The target is a HAD family hydrolase from Streptomyces.

Target sequence: MAGAKVALQAVHKHENWVATTVTGNLKPNALLKLAAFKLDPYLDTEIGGYASDDDHRPALVRVAQKRAQAKHGTAFTRTNTVIIGDSLEDVRTGLEGGAAVIGVPSGKTSSRDLKEAGADVVLQNLEDVRQLLDAITSLAA

Starting minibinder: MFEELKSKNIDYEKLSEDDKILLRIYYETFGEEDRKAFDDGVKKFLEGDKKEKEEFVSYVMDKVIFGGSWLFIILKKN

In silico complex, binder last:
Amino acid sequence: MAGAKVALQAVHKHENWVATTVTGNLKPNALLKLAAFKLDPYLDTEIGGYASDDDHRPALVRVAQKRAQAKHGTAFTRTNTVIIGDSLEDVRTGLEGGAAVIGVPSGKTSSRDLKEAGADVVLQNLEDVRQLLDAITSLAA
Amino acid sequence: MFEELKSKNIDYEKLSEDDKILLRIYYETFGEEDRKAFDDGVKKFLEGDKKEKEEFVSYVMDKVIFGGSWLFIILKKN
């Protein structure tokens, strides 16, 4: 998904937002991969969800929300959690897990497919930082 | 992956640590589905110009991180 690294850098600069990840990787492997792509400076990996936490991806979203609550003292629900995904499974994970969803089409999944699956916003890619930040802002209830 | 790189006259142990890690991630993700595509990717990464290397790294990142079972979550604290 084009512009993803630039997008994470821009989100990281926002004073009231924190980015993290959920993944089917064990935490040591996840950290190794993030470092290999130089993404780790832009993520709080301490509040992420990892393979040892649950094998159900929507449950990992809730794990990340609970860890973020413990760290920051604020409840995190669909009203203040946004995910970015490029597949129908990503959209369903966000909806089932309790997050608003920004969909980004891929070669396998169209903008229409993402919208029909329930993505709250669809962006063609992540290269337009202003557009992305506006979308994240608009999804706050 | 050692054996496959050695058969192409590539000395894995002389690669930088960053390159070793990237190639291992690439092999674990793609190495068994299409051997020719895998070999072409390794060649592009190790022998390509700066643009070709960046395109390869971006491609692997996209497939491993953004196109896989990874989700990026933005938590709005206020």

Every structure and change in binding described here is a computed prediction, not a measurement.

## Round 1: Thr29Asp

Q: If the binder adopts Thr29Asp, is it worth keeping?

A: Not especially; predicted binding barely changes. Thr29, in the binder's second helix, has no steady partner, while Asp29 forms a salt bridge with target Lys33. That pairing may only repay the cost of shedding water. The starting design remains the current lead.

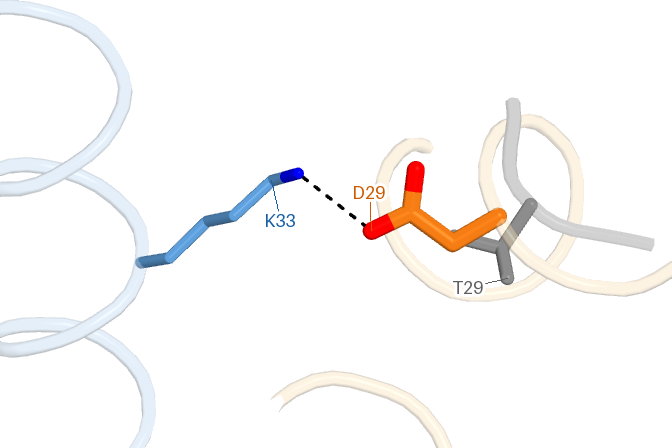
Thr29Asp beside target Lys33, with the old side chain gray, the new one orange and target residues blue. Dashes in these pictures mark polar contacts in a single prediction; only those that persist from model to model count as bonds in the text.

## Round 2: Gly67Gln/Leu75Ala

Q: Is the effect of Gly67Gln/Leu75Ala on predicted affinity positive, negative, or null?

A: Negative. On the binder's strand, Leu75 rests against target Val18, Phe76 and Thr81. Alanine keeps the backbone hydrogen bond to Val18, but its side chain reaches only Phe76. Binder position 67 just grazes target Asp86 either way, so lost nonpolar contact is the likelier cause.

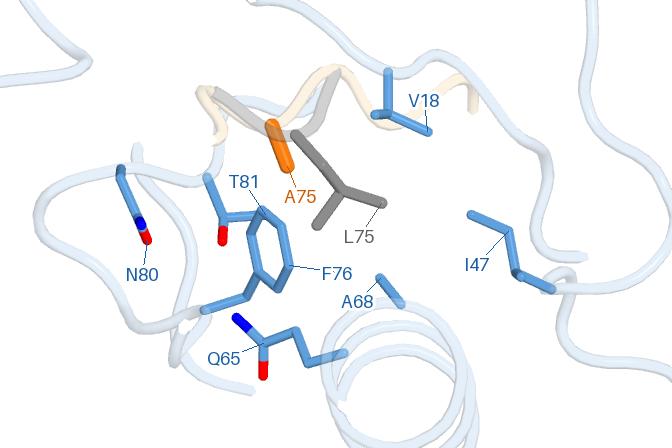
Leu75Ala among target residues including Val18, Phe76 and Thr81.

## Round 3: Trp70Glu/Leu75Arg

Q: Any binding penalty from Trp70Glu/Leu75Arg?

A: Yes, a large predicted penalty, and the binder can no longer be placed reliably. Its loop residue Trp70 normally nestles among target Thr21, Thr23, Asn25, Ala30, Lys33 and Leu34. Both substitutions put charge where a hydrophobic side chain sat, and either could be responsible.

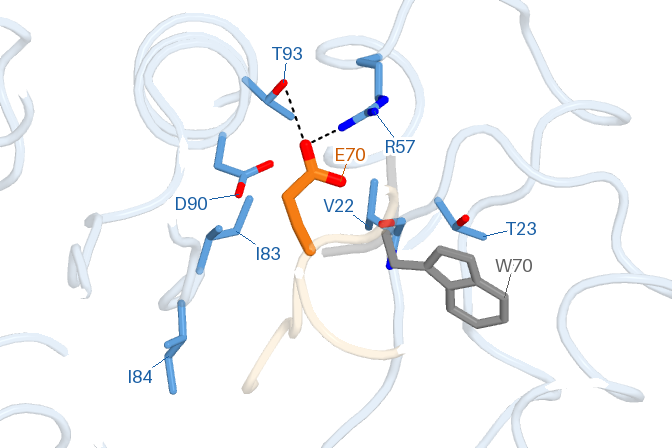
Trp70Glu, with target residues including Val22, Thr23 and Arg57.

## Round 4: Val60Leu/Ile74Lys

Q: Would Val60Leu/Ile74Lys be worth keeping?

A: No, predicted binding declines steeply, leaving no trustworthy model of the complex. Binder Val60 touches target Phe37, and binder Ile74 sits among target Val11, Trp17, Ile84 and Ile136. Lysine in that greasy pocket looks the harsher change, though this pair cannot prove it.

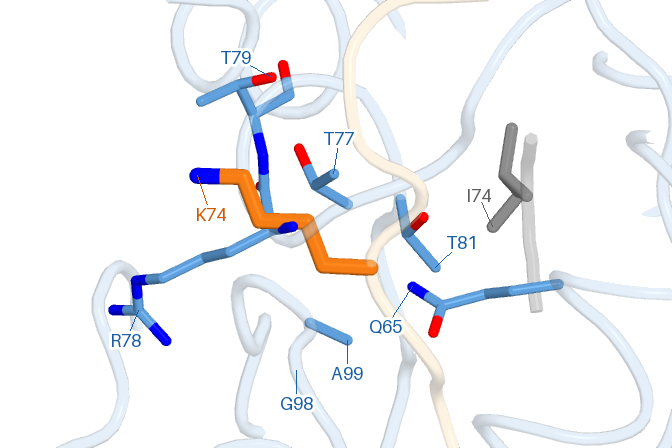
Ile74Lys, with the variant laid onto the earlier design's pose, near target Gln65, Thr79 and Thr81.

## Round 5: Trp70Leu/Leu71Gln

Q: Is the predicted effect of Trp70Leu/Leu71Gln positive, negative, or null?

A: Negative. Leu70 covers less of the target than tryptophan, losing Thr21, Asn25 and Lys33. At the start of the binder's strand, Gln71 adds hydrogen bonds to target Arg57 and Asp90 but gives up Thr93. The new polar bonds apparently cannot offset the lost hydrophobic bulk.

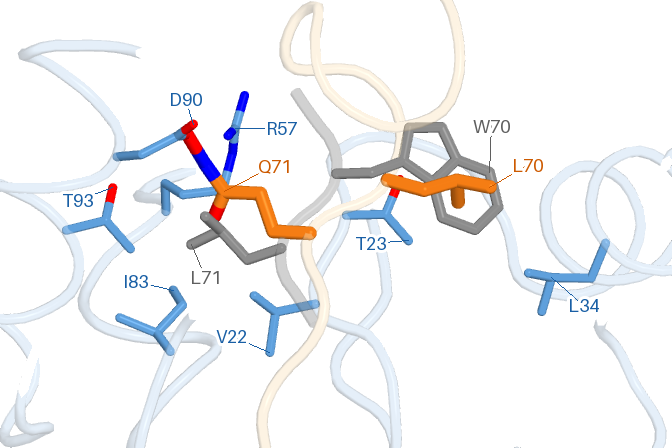
Trp70Leu/Leu71Gln near target Thr23, Leu34, Arg57 and Asp90.

## Round 6: Ser69Asp

Q: Any binding penalty from Ser69Asp?

A: None; it's a predicted bonus. Ser69, in the loop before the binder's strand, only brushes the target. Aspartate hydrogen-bonds to target Thr23 and the backbone of Gly24. Its carboxylate is a good acceptor and plausibly steadies the two loops against each other. This becomes the current lead.

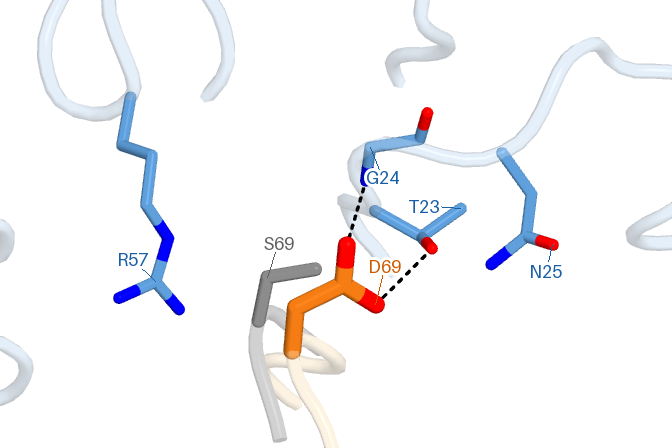
Ser69Asp beside target Thr23, Gly24, Asn25 and Arg57.

## Round 7: Trp70Phe/Phe72Leu

Q: If Trp70Phe/Phe72Leu were adopted, would it be worth keeping?

A: Yes, predicted binding improves. Phe70 retains tryptophan's partners and also reaches target Asn25. On the strand, Leu72 keeps target Leu8 and trades Thr21 and Leu43 for side-chain contact with Ile84. Binder Ile65 also gains target Lys33 and Leu34. Slimmer hydrophobic residues may let the surfaces settle together, though neither substitution can claim the credit alone. Both join the current lead.

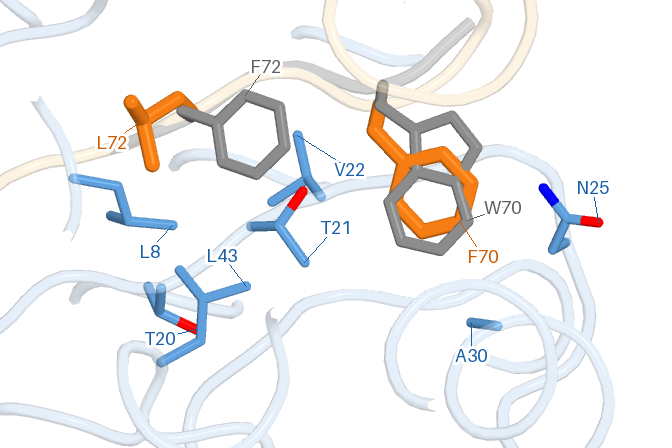
Trp70Phe/Phe72Leu with target Leu8, Thr21, Asn25, Ala30 and Leu43.

## Round 8: Ile21Phe/Phe66Leu

Q: Is the effect of Ile21Phe/Phe66Leu on modelled affinity positive, negative, or null?

A: Negative. In the binder's second helix, Phe21 extends beyond target Leu32 to Lys33 and Ala36. In the fourth, Leu66 keeps target Ala4 and finds Leu126, but loses Met1, Lys5 and Leu39. Removing that ring may cost more than adding the other earns, although Phe21 could itself be disruptive.

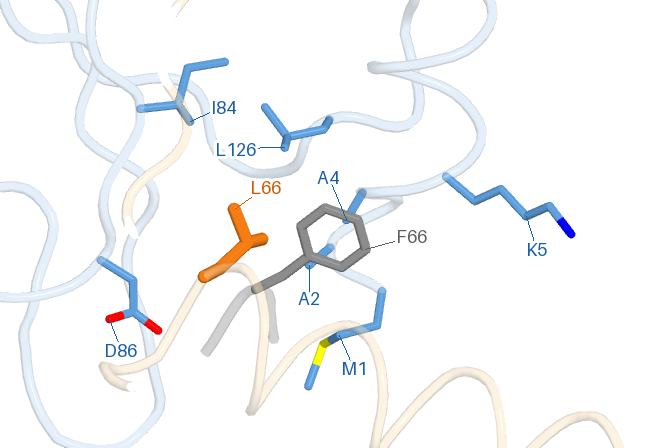
Phe66Leu near target Met1, Ala4, Lys5 and Leu126.

## Round 9: Val64Asp

Q: Any binding penalty from Val64Asp?

A: Yes, a heavy predicted penalty. Val64, in the binder's fourth helix, lies against target Lys33 and Phe37. Aspartate forms a salt bridge with the lysine but abandons the ring. A charge probably makes a poor replacement for nonpolar cover here, even with a partner available.

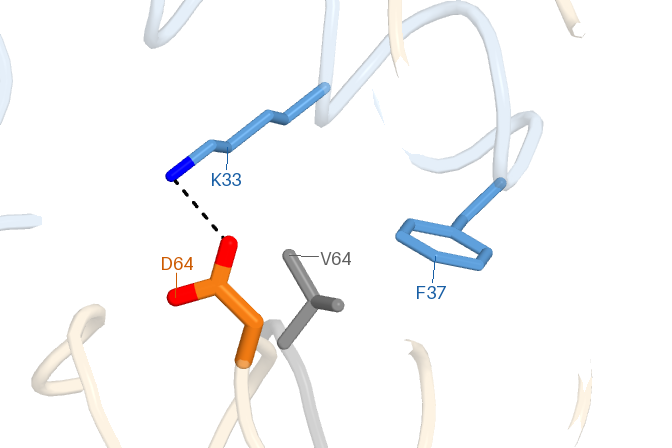
Val64Asp beside target Lys33 and Phe37.

## Round 10: Phe66Tyr

Q: Would Phe66Tyr be worth keeping for binding purposes?

A: No, predicted binding falls sharply. Tyrosine keeps target Met1 and Ala4 but, like leucine before it, loses Lys5 and Leu39. Binder Asp69 also loses its side-chain bonds to the target loop. The site seems to suit a plain ring, with little tolerance for an added hydroxyl.

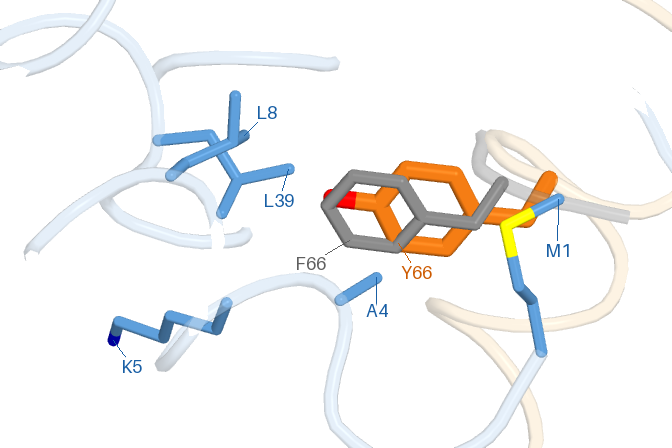
Phe66Tyr among target Met1, Ala4, Lys5, Leu8 and Leu39.

## Round 11: Phe70Arg/Leu71Ile

Q: Is the predicted effect of Phe70Arg/Leu71Ile positive, negative, or null?

A: Strongly negative. Arg70 forfeits the ring's contacts and brings positive charge close to target Lys33. Ile71 preserves the backbone hydrogen bonds but loses side-chain contact with target Val22. Repulsion and lost packing at position 70 probably dominate, though the two changes are not separated.

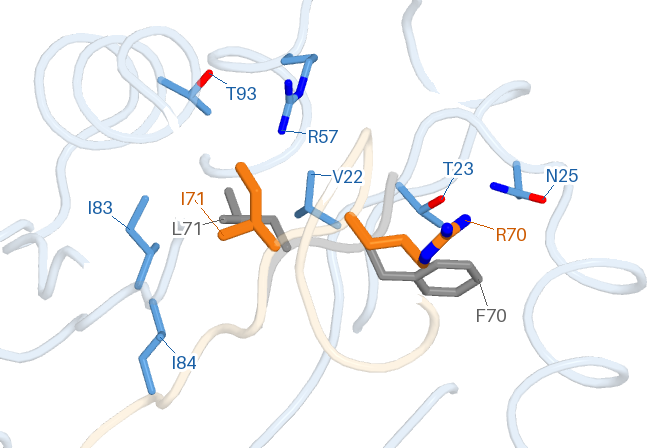
Phe70Arg/Leu71Ile near target Val22, Thr23, Asn25 and Ile83.

## Round 12: Ile73Ser/Ile74Ser

Q: Any binding penalty from Ile73Ser/Ile74Ser?

A: Yes, a large predicted one. Binder Ile73 contacts target Thr20, Val22, Val61 and Ile83, while Ile74 fills the pocket beside target Trp17. The serines hardly reach the target, and the backbone bonds to its Thr20 and Val82 disappear too. Strand pairing here seems to depend on hydrophobic side chains holding it in place.

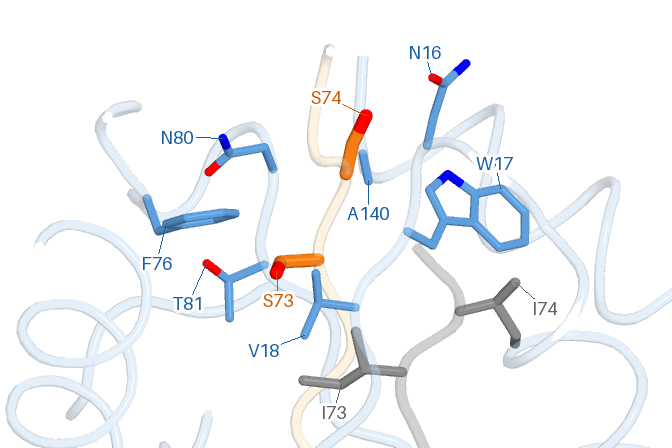
Ile73Ser/Ile74Ser, with the old binder laid onto the new pose, near target Trp17, Val18 and Asn80.

## Round 13: Met61Glu

Q: If Met61Glu were adopted, would it be worth keeping?

A: No, predicted binding drops steeply. From the binder's fourth helix, Met61 spans target Lys5, Phe37 and Leu39. Glutamate retains only Phe37 and forms no salt bridge with Lys5. Losing that broad contact is a plausible cause.

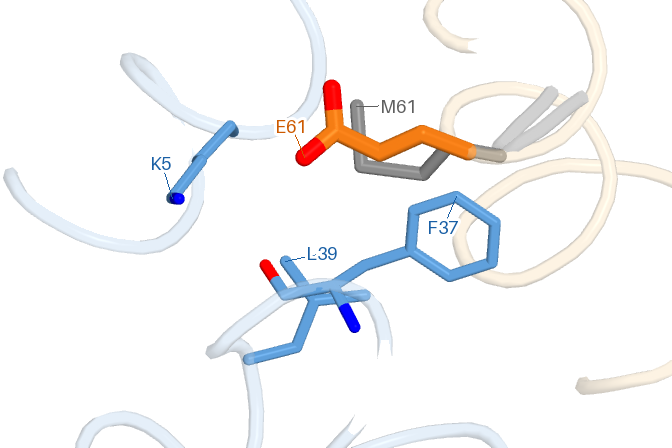
Met61Glu with target Lys5, Phe37 and Leu39.

## Round 14: Met61Leu

Q: Is the effect of Met61Leu on predicted affinity positive, negative, or null?

A: Strongly negative. Leucine also keeps only target Phe37, and binder Val64 loses its hold on target Lys33 and Phe37. Since leucine is hydrophobic, charge alone cannot explain this position. Methionine's long, flexible, unbranched shape appears to matter.

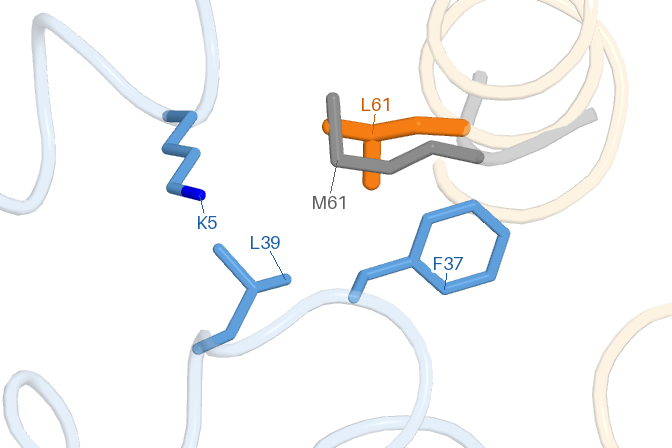
Met61Leu with target Lys5, Phe37 and Leu39.

## Round 15: Val57Ile/Phe70Gln

Q: Any binding penalty from Val57Ile/Phe70Gln?

A: Yes, the prediction shows a penalty. Binder position 57 touches target Phe37 with either residue. Gln70 hydrogen-bonds to target Thr21 and the backbone of Ala30, but loses Asn25 and Lys33. Those bonds probably fall short of replacing an aromatic face, though Ile57 may contribute to the decline.

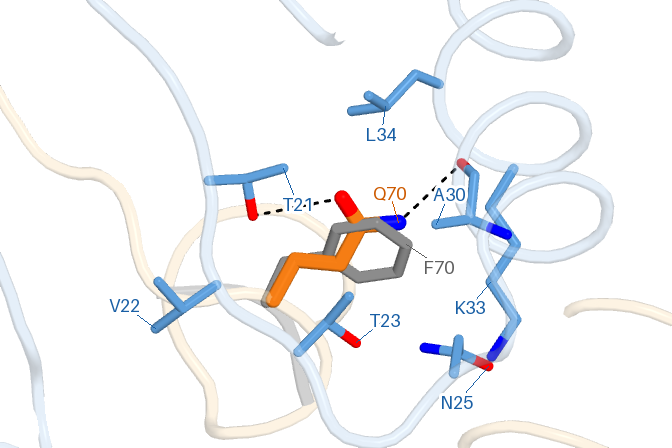
Phe70Gln among target Thr21, Thr23, Asn25, Ala30, Lys33 and Leu34.

## Round 16: Ile74Lys

Q: Would Ile74Lys on its own be worth keeping?

A: No, predicted binding declines severely. Lysine loses the snug fit against target Val11, Trp17, Ile84 and Ile136, along with the backbone bond to Val82. The pocket evidently needs nonpolar bulk, and this substitution could account for round 4 by itself.

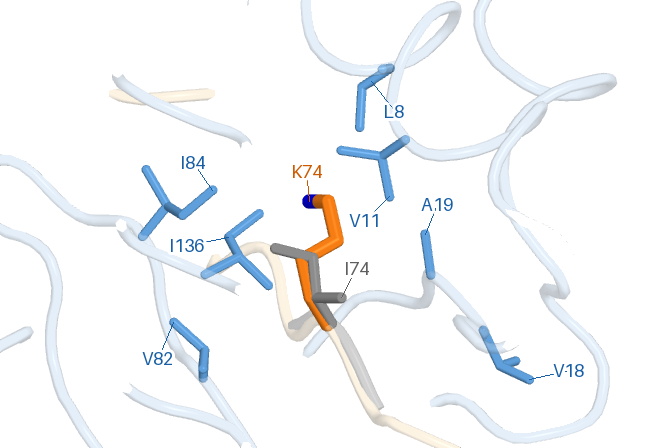
Ile74Lys near target Val11, Val82, Ile84 and Ile136.

## Round 17: Val60Leu/Asn78Leu

Q: Is the predicted effect of Val60Leu/Asn78Leu positive, negative, or null?

A: Positive. Leu60 meets target Phe37 as valine did, and binder Leu22 gains target Ala36. At the binder's tip, position 78 swaps a glancing contact with target Asn16 for one with Thr74. Leucine's greater bulk and liking for helices may help at position 60, but the contacts do not clearly explain the gain. Both substitutions enter the current lead.

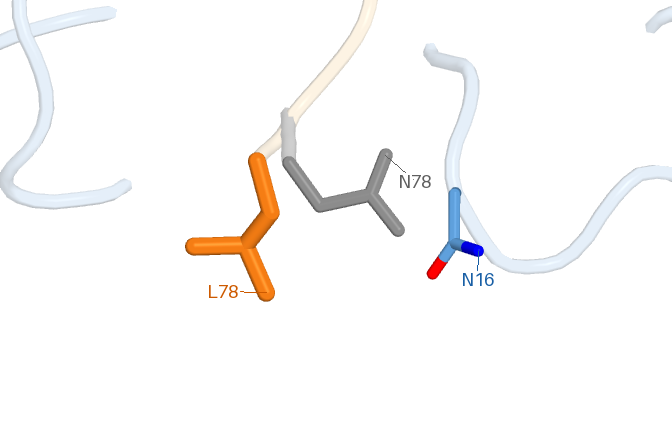
Asn78Leu beside target Asn16.

## Round 18: Phe70Gly/Lys76Arg

Q: Any binding penalty from Phe70Gly/Lys76Arg?

A: Yes, a large predicted penalty. Glycine has no side chain to fill the site Phe70 occupied. Near the end of the binder's strand, Arg76 keeps target Trp17 but shifts its side-chain hydrogen bonds from the backbone of Ile136, Thr137 and Leu139 to that of Ala140 and Ala141. The missing ring is the likelier cause, though arginine is not tested alone.

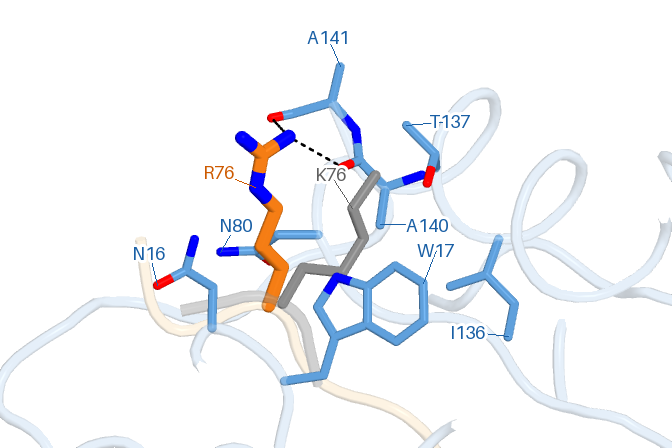
Lys76Arg near target Trp17, Asn80, Ile136, Ala140 and Ala141.

## Round 19: Leu22Met/Asp69Ser

Q: If Leu22Met/Asp69Ser were adopted, would it be worth keeping?

A: Not especially; predicted binding is about the same, so the current lead stands. Met22 touches target Ala36 and Phe37 just as leucine does. Ser69 loses the bonds to target Gly24 and Arg57, but hydrogen-bonds to Asn25 and, through its backbone, Thr23. Serine may now suffice in this loop, or methionine may mask a loss.

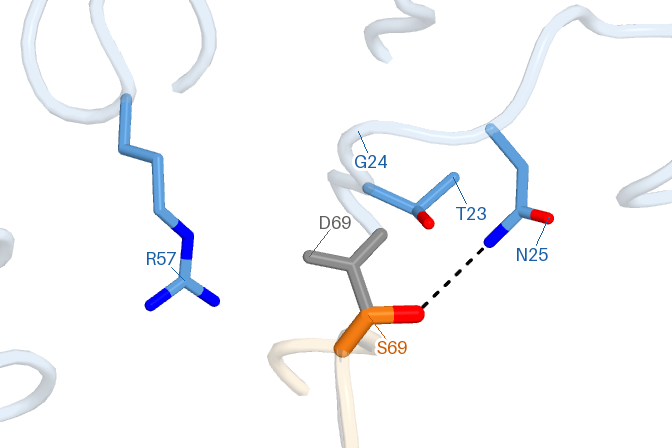
Asp69Ser beside target Thr23, Gly24, Asn25 and Arg57.

## What this target wants

The best design comes from round 17 and carries Val60Leu/Ser69Asp/Trp70Phe/Phe72Leu/Asn78Leu. It is predicted to bind far better than the start, with a confidently modelled interface.

Final sequence: MFEELKSKNIDYEKLSEDDKILLRIYYETFGEEDRKAFDDGVKKFLEGDKKEKEEFVSYLMDKVIFGGDFLLIILKKL

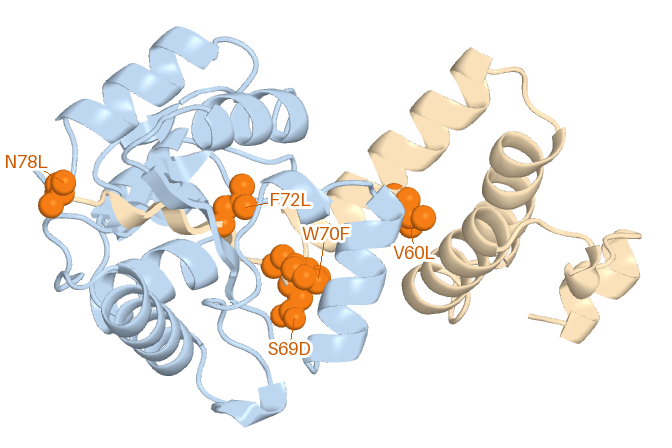
The final complex, with the target pale blue, the binder pale orange and side chains that differ from the start as orange spheres.

The predictions favor a binder strand that pairs with the target's sheet and carries hydrophobic side chains from positions 71 to 75. The clearest case is Ile74, in the pocket formed by target Val11, Trp17, Ile84 and Ile136. In the preceding binder loop, they favor a small hydrogen-bonding residue at 69, with aspartate the best supported, and an aromatic ring at 70. Every nonaromatic replacement there fares worse, though each comes with a second substitution.

On the binder's helices, the models favor nonpolar cover for target Phe37, supplied by positions 22, 25, 57, 60, 61, 64 and 65. Shape counts as well: Met61 and Phe66 both reach target Lys5 and Leu39, and even their close relatives, leucine and tyrosine respectively, are strongly disfavored.

The predictions argue against putting charge into these hydrophobic sites, shrinking the strand's large side chains, or giving up close nonpolar contact to gain a salt bridge or hydrogen bond.